Client: A tryptophan sits on a strand in the site I want to bind on this DUF3168 domain-containing protein. My binder is an antibody Fv, numbered sequentially along each chain.

Target: MSIEPEIYSLLNTLAGGHVYPDATPDDPVFPCIVYQQVGGEAYEYLERKLPDHEHSRIQISVWAQTRDEVGPIARAARKAIIENTNFSSVETYGAPVWLYEEALGLYGSRQDFGIWLKIS

Starting design: VH: EVQLVESGGGLVQPGGSLRLSCAASGFTISQYKMNWVRQAPGKGLEWVGEILDKDNDGTTHYAESVKGRFTISRDDSKNSLYLQMNSLKTEDTAVYYCARGPPVKSPNSTPDKDEDPWGQGTTVTVSS VL: DIVMTQTPLSLSVTPGQPASISCKSSQSLVGFFNYQLLNWVLQKPGQSPQRLIYERSKRASGVPDRFSGSGSGTDFTLKISRVEAEDVGVYYCMQSLKRWTFGQGTKLEIK

Computed backbone of the complex, before any changes:
Amino acid sequence: MSIEPEIYSLLNTLAGGHVYPDATPDDPVFPCIVYQQVGGEAYEYLERKLPDHEHSRIQISVWAQTRDEVGPIARAARKAIIENTNFSSVETYGAPVWLYEEALGLYGSRQDFGIWLKIS
Amino acid sequence: EVQLVESGGGLVQPGGSLRLSCAASGFTISQYKMNWVRQAPGKGLEWVGEILDKDNDGTTHYAESVKGRFTISRDDSKNSLYLQMNSLKTEDTAVYYCARGPPVKSPNSTPDKDEDPWGQGTTVTVSS
Amino acid sequence: DIVMTQTPLSLSVTPGQPASISCKSSQSLVGFFNYQLLNWVLQKPGQSPQRLIYERSKRASGVPDRFSGSGSGTDFTLKISRVEAEDVGVYYCMQSLKRWTFGQGTKLEIK
């Protein structure tokens, strides 16, 4: 099982389905969610075996035209990720960080998760 | 139809005060950043200040030339923007416009990016 | 503040001929989501300003396709492929990345 398809499947009903890996398309529709891998632990065993788990650090960003739209989507995304039983464990890195992009009048929320996922 | 209509301009003496109004229709003004822009006779456009949307608590910013003398406010119940001008100077003589921004602002999924209106303007003359 | 510099400040054009106006910003206008937040505004004689171009190259509603915007970063251009009598007025570039600032204006006249 790969982390990015699992993240998409958890989130794709949120933000009107505007859920994108890494970057939005040109001229995105709001609200939207961007998810991306921003790190993770990698290791190899001495026996040249792959680990049976991967660790990924996933950043979830929610963007909308109002603050009132961002909060519920960010909470729903956080809930979906934490409660997903396909993840072996989920670390959170504090509360979501609120963002405001003044030039476009957009509100954002950013939060990171450390996720352990069993491969194969 | 999205429209902005300014009013309240007039003749005032230096040191006097005046309040301009900008009535919005076709959209909810509190959901947008709103701007005041002015144009002195025979001159170009000059930004005066802005008020951010309600989710930014109506935070305001001003051009240095008007800071401390002008106050921007919004009345959500009247869907209107105001510019309170105090300690007026002859240099404040201009046509004053209100303008909506930014263009992506909408309560719906696909905002009308083609409608970012300017009002028709209201004239303020500051002279003895 | 971001300084906007327009050239030329005055332009006299034979009807049917192209026109081009340059706008340079003192810093990059590439914003969030890679939007380029350069706008063009036209003020026709005796009228209020009206938006022509937003986000560098998008035409506002009702703007004919003979108007086009281009450029990137700090250097931007408004082109009119065939100037018509109704195009007379003053053209301003304006940045919306930060607190709005305008170019000096370019007066377009028909020869």

Consultant: That is target W63, contacted by light-chain F32 and F33. Nearby, light-chain Y35 and K58 engage target D27, while CDR-H2 meets target Y100 and Y107. Every structure and binding effect here is inferred by computation, not observed.

Client: Does a mutant with heavy-chain K33Y and light-chain Y35V favour or disfavour binding?

Consultant: It is predicted to disfavour binding strongly. In the parent sequence, our best so far, light-chain Y35 hydrogen-bonds to target D27 and rests against D27, P28 and L104, while heavy-chain K33 grazes target E102. The mutant cannot be placed reliably. Valine lacks tyrosine's reach and hydroxyl, but either substitution could be responsible.

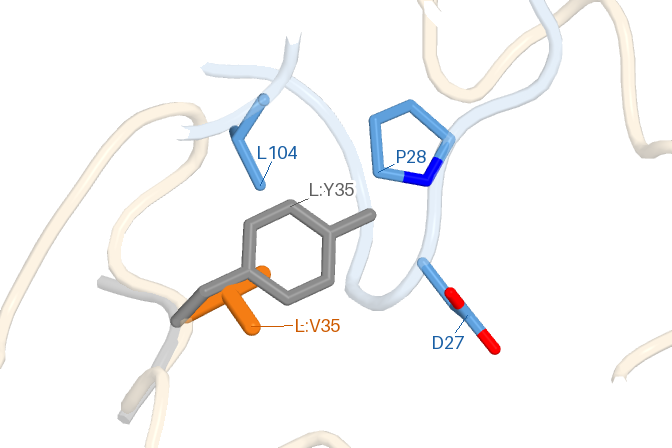
Light-chain Y35V is overlaid on the parent pose near target D27, P28 and L104, with the old side chain gray, the new orange and target residues blue. In every panel, a dashed line is a polar contact in that particular model; only those that persist from model to model count as bonds in the text.

Client: Do heavy-chain N56A and P107I strengthen or weaken the complex?

Consultant: Neither, by prediction. Alanine gives up asparagine's side-chain hydrogen bonds to target Y100 and Y107, though it still touches Y100 and bonds to Y107 through its backbone. Isoleucine, unlike proline, meets target H18, V29 and P31 and pairs backbones with F30. Gains and losses may cancel.

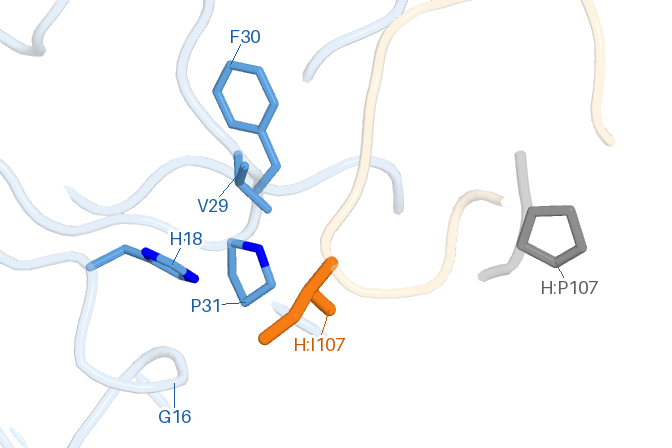
Heavy-chain P107I is shown near target H18, V29, F30 and P31, with the old binder overlaid on the new pose.

Client: With heavy-chain S106N and K113Y, should we expect improvement?

Consultant: No, expect no meaningful change. Asparagine sits more fully against target Q65 than serine does, apparently to little effect, and heavy-chain position 113 makes no lasting contact either way.

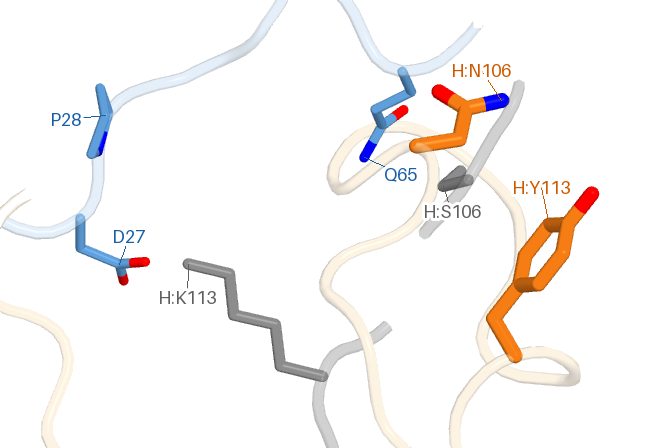
Heavy-chain S106N and K113Y are shown with target D27, P28 and Q65.

Client: Would heavy-chain S106T with N108F favour binding?

Consultant: The pair is predicted to disfavour it heavily. Heavy-chain S106 only brushes target Q65, and heavy-chain N108 has no steady partner, yet the mutant has no dependable binding position. The contacts do not explain this.

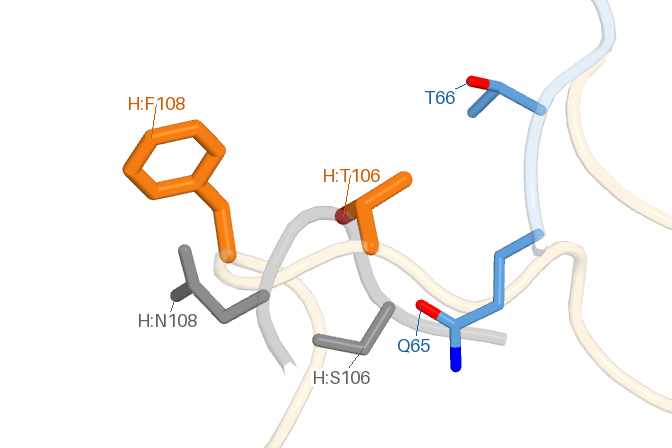
Heavy-chain S106T and N108F are shown with target Q65 and T66.

Client: Is the complex stronger or weaker with light-chain K58H and L97Y?

Consultant: Weaker, as modelled. Tyrosine settles against target A103, which leucine hardly reaches, but histidine loses lysine's salt bridge to target D27. Histidine is shorter and mostly neutral, so the lost charge pairing may outweigh the added packing.

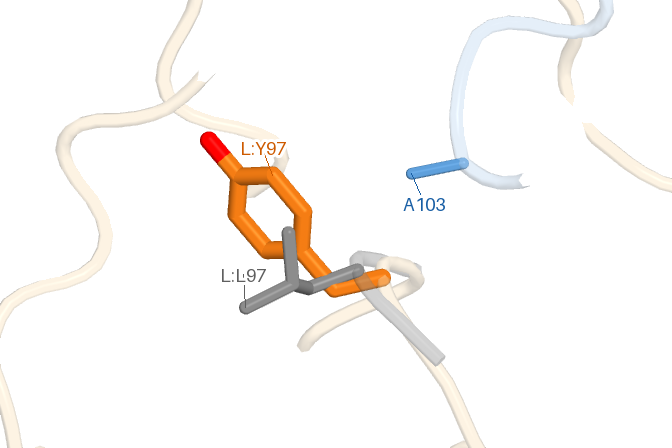
Light-chain L97Y is shown beside target A103.

Client: Should heavy-chain P107E with light-chain F32M improve the binder?

Consultant: Yes, improvement is expected, and both enter the parent sequence. Where proline has no steady contact, glutamate lies against target H18 and forms a backbone-to-backbone hydrogen bond with F30. Heavy-chain V104, K105 and S106 gain contacts with target F30, V29 and Q65, respectively. Methionine keeps phenylalanine's partners, target W63 and E101. Removing proline frees a backbone amide and may let CDR-H3 settle, but the earlier mutant with heavy-chain P107I makes the same bond without net gain, so neither substitution earns sole credit.

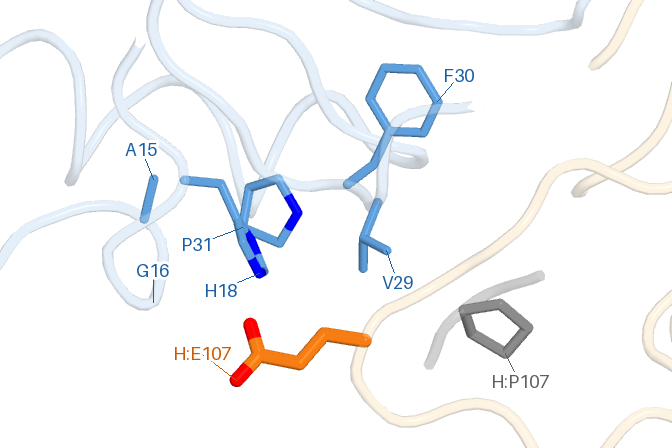
Heavy-chain P107E is shown near target H18, V29 and F30, with the old binder overlaid on the new pose.

Client: Are heavy-chain D55E and light-chain F33N favourable together?

Consultant: They are predicted to be very unfavourable. In the parent sequence, light-chain F33 nestles among target T24, P28, F30, W63, L104 and L106, and heavy-chain D55 touches target R67 and Y107. No trustworthy arrangement emerges for the mutant. A small polar amide probably suits that largely hydrophobic pocket poorly, though its effect is not isolated.

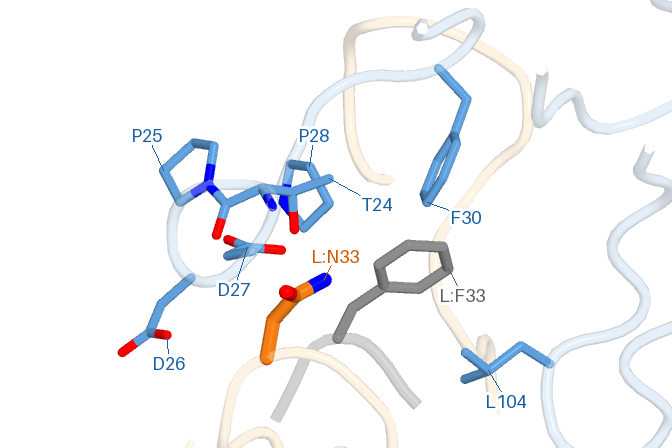
Light-chain F33N is overlaid on the parent pose near target T24, P28, F30 and L104.

Client: Do heavy-chain E107I and light-chain M32L strengthen the complex?

Consultant: They are computed to weaken it. Isoleucine retains the contacts with target H18 and F30 and adds P31, while leucine still meets target W63 and E101. Light-chain F33 loses target L104, but such small shifts offer no clear explanation.

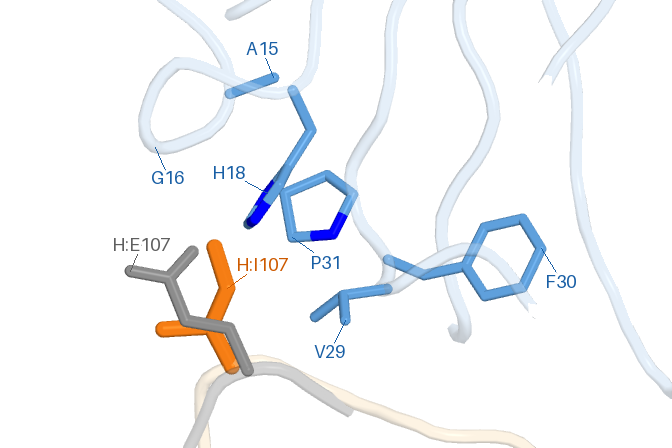
Heavy-chain E107I is shown with target H18, F30 and P31.

Client: If we introduce heavy-chain N56L and light-chain N34L, should the binder improve?

Consultant: No, expect a decline. The heavy-chain leucine stays against target Y100 but loses the hydrogen bond to Y107. The light-chain leucine merely skims target D26, to which asparagine hydrogen-bonds. Leucine's side chain cannot replace either bond, which plausibly contributes.

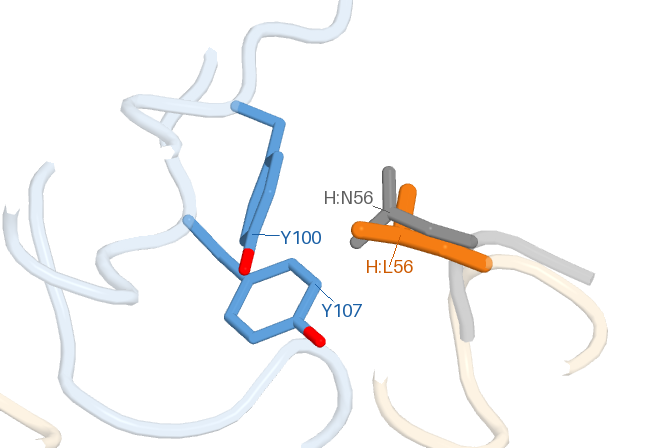
Heavy-chain N56L is shown with target Y100 and Y107.

Client: Do heavy-chain S106T and light-chain L37F favour or disfavour binding?

Consultant: They are predicted to do neither. Threonine touches target Q65 without serine's hydrogen bond. Phenylalanine keeps target L104 and adds A103, while light-chain Y35 loses its bond to target D27, so packing may offset lost polar contacts. Tolerance of threonine here casts suspicion on heavy-chain N108F in the earlier pairing, although the parent sequence differs.

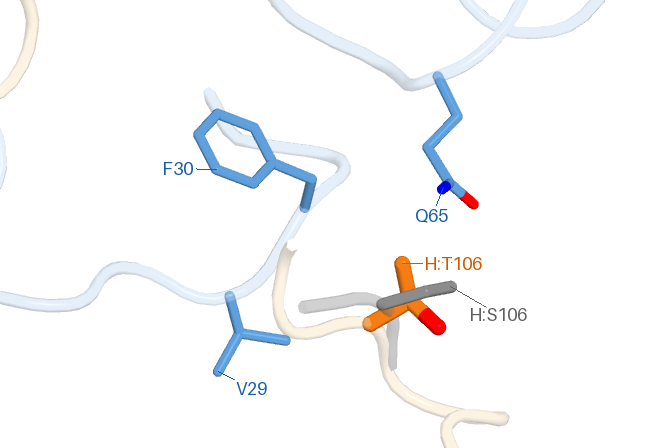
Heavy-chain S106T is shown with target V29, F30 and Q65.

Client: What do heavy-chain N56V and light-chain F33V do to the strength of the complex?

Consultant: They weaken it greatly in the prediction. The heavy-chain valine keeps target Y100 but drops the bond to Y107. The light-chain valine still reaches target T24, F30, W63 and L106, but not P28 or L104, suggesting an underfilled pocket. Light-chain Y35 also loses its bond to target D27.

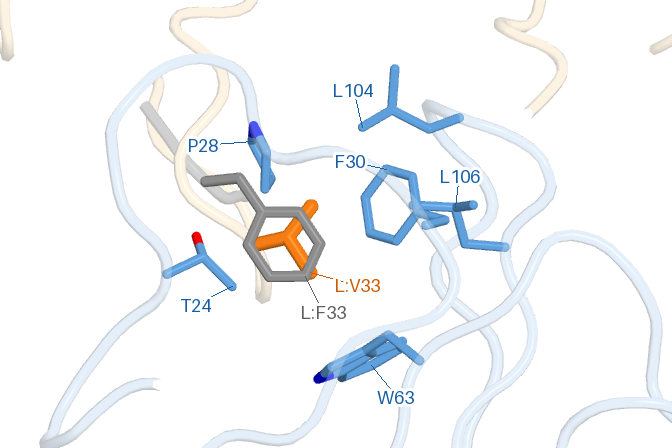
Light-chain F33V is shown among target T24, P28, F30, W63, L104 and L106.

Client: Can we expect a better binder from heavy-chain N56L with light-chain F33Y?

Consultant: No, expect a steep decline. The mutant's placement is too uncertain to read contacts from. Leucine cannot supply asparagine's side-chain bond to target Y107, and tyrosine's hydroxyl may fit badly in the pocket around target F30 and W63. Both explanations are tentative.

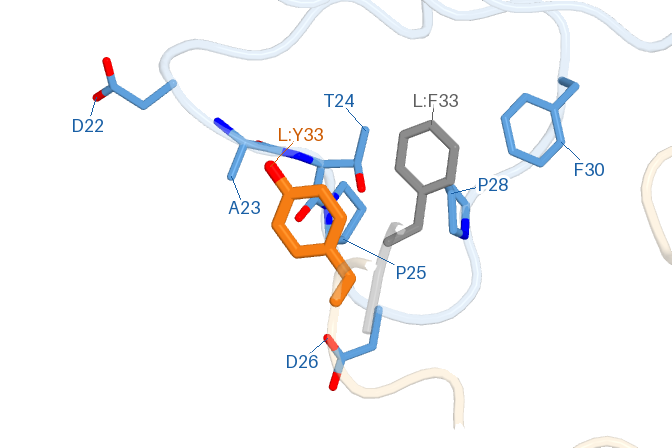
Light-chain F33Y is overlaid on the parent pose near target T24, P28 and F30.

Client: Is binding favoured or disfavoured by heavy-chain P103K with light-chain S96T?

Consultant: It is predicted to be favoured, and both join the parent sequence. Proline has no steady partner, whereas lysine hydrogen-bonds to the backbone of target Q65 and G105. Heavy-chain V104 gains a backbone pairing with target L104, and heavy-chain K33 a salt bridge with target E102. Threonine, like serine, only grazes target A103. The contacts point toward the new lysine, whose amine suits backbone carbonyls, but no mutant separates the two substitutions.

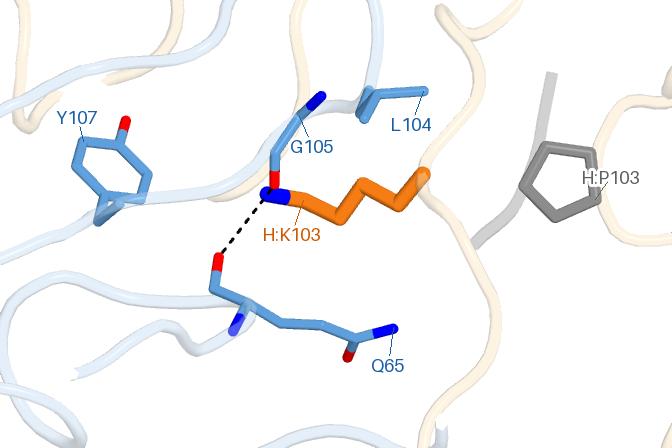
Heavy-chain P103K is shown with target Q65, L104, G105 and Y107.

Client: Would heavy-chain E50H and V104T strengthen or weaken the complex?

Consultant: Neither, as computed. Histidine removes a negative charge close to target E102 but scarcely contacts it. Threonine preserves valine's packing against target F30, L104 and L106 and adds a hydrogen bond to Q65. However, the backbone pairing with target L104 goes, as does the bond from heavy-chain K103 to target G105, perhaps cancelling any benefit.

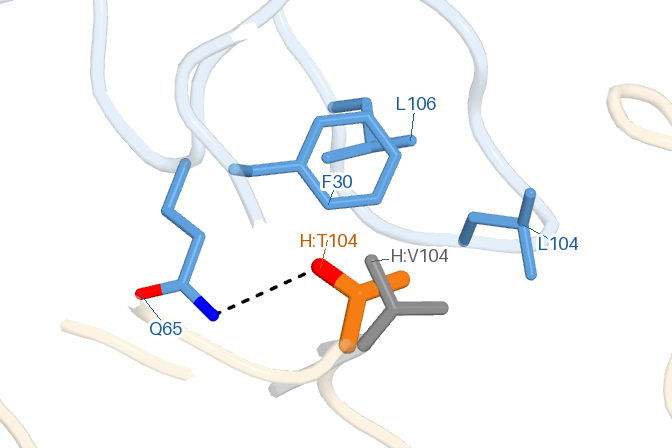
Heavy-chain V104T is shown with target F30, Q65, L104 and L106.

Client: Should light-chain Y35Q and K58N bring an improvement?

Consultant: No, expect a large decline. Glutamine keeps only target L104 of tyrosine's partners, and asparagine loses lysine's salt bridge. Both positions thus let go of target D27, a likely cause. The salt bridge from heavy-chain K33 to target E102 also disappears.

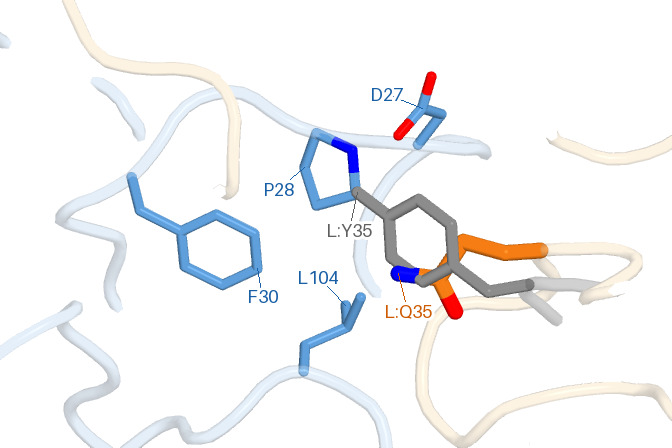
Light-chain Y35Q is shown with target D27, P28, F30 and L104.

Client: Does heavy-chain D55E with light-chain Y35S favour binding?

Consultant: The pair is predicted to disfavour it. Serine loses target D27 and P28 and hardly reaches L104, again suggesting that tyrosine's size matters. Glutamate stays against target Y107 but approaches the like charge of D68, which may add a penalty.

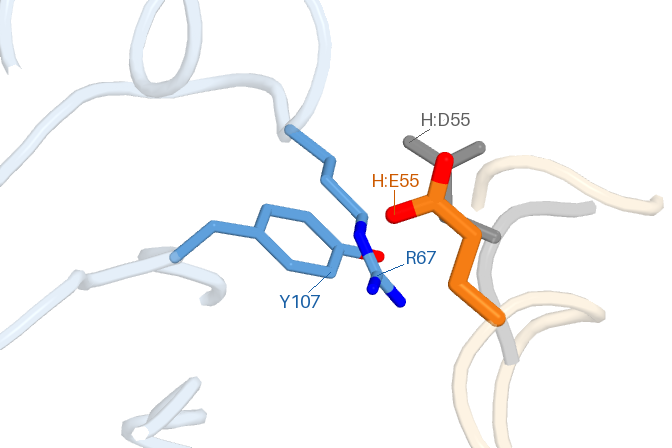
Heavy-chain D55E is shown with target R67 and Y107.

Client: Does heavy-chain D55E strengthen or weaken the complex alongside heavy-chain E50G?

Consultant: The pair is modelled to do neither. Glycine removes the like charge near target E102, and glutamate keeps target Y107 while adding a salt bridge to R67. Heavy-chain N56 loses its bond to target Y107, possibly offsetting those gains. This hints that the earlier declines involving D55E owe more to the accompanying light-chain substitutions.

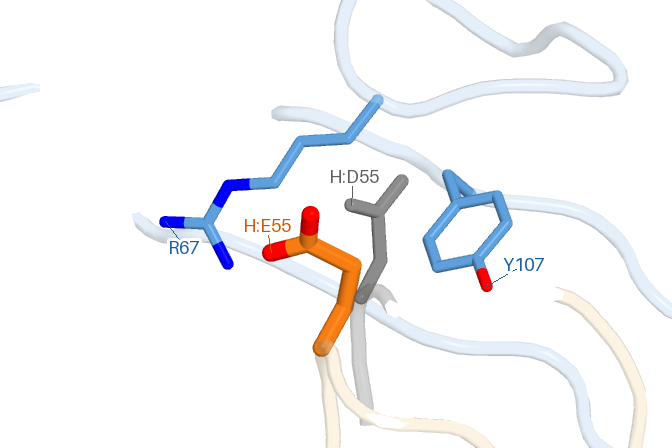
Heavy-chain D55E is shown in this mutant beside target R67 and Y107.

Client: Which design comes out best overall?

Consultant: The one carrying heavy-chain P103K and P107E with light-chain F32M and S96T. It is predicted to be far better than the start, with moderate confidence in its interface.

Final design: VH: EVQLVESGGGLVQPGGSLRLSCAASGFTISQYKMNWVRQAPGKGLEWVGEILDKDNDGTTHYAESVKGRFTISRDDSKNSLYLQMNSLKTEDTAVYYCARGPKVKSENSTPDKDEDPWGQGTTVTVSS VL: DIVMTQTPLSLSVTPGQPASISCKSSQSLVGMFNYQLLNWVLQKPGQSPQRLIYERSKRASGVPDRFSGSGSGTDFTLKISRVEAEDVGVYYCMQTLKRWTFGQGTKLEIK

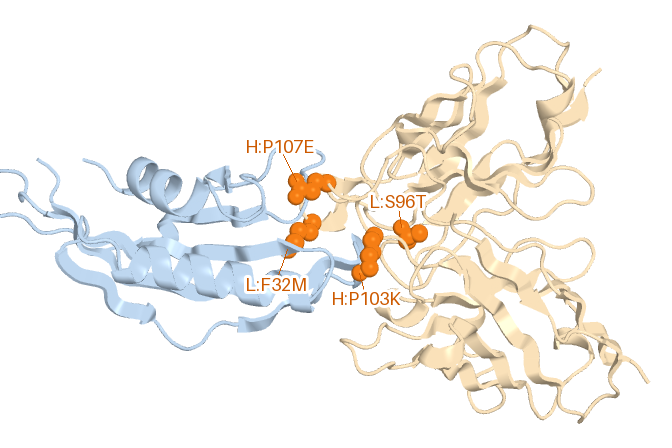
The whole final complex is shown with the target pale blue, the binder pale orange and side chains that differ from the start as orange spheres.

Client: So what does this target want from a binder?

Consultant: The predictions favour phenylalanine at light-chain 33, filling the pocket around target F30, W63 and L106, with light-chain M32 alongside. They favour tyrosine at light-chain 35, spanning target D27, P28 and L104, and lysine at light-chain 58 to pair with that aspartate.

In CDR-H3, they favour residues that engage the target's backbone in place of the two substituted prolines. Heavy-chain K103 bonds to target Q65 and G105, and heavy-chain E107 pairs backbones with target F30. Between them, compact heavy-chain V104 covers target F30, L104 and L106. Polar heavy-chain D53 and N56 bond to target Y107, while heavy-chain K33 complements target E102.

The predictions argue against shrinking light-chain F33 or Y35, adding polarity at light-chain 33, abandoning target D27, or trading the hydrogen-bonding asparagines for leucines. Extra packing or relief of a charge clash brings no assured gain. Because the substitutions come in pairs, each preference at a single position remains an inference.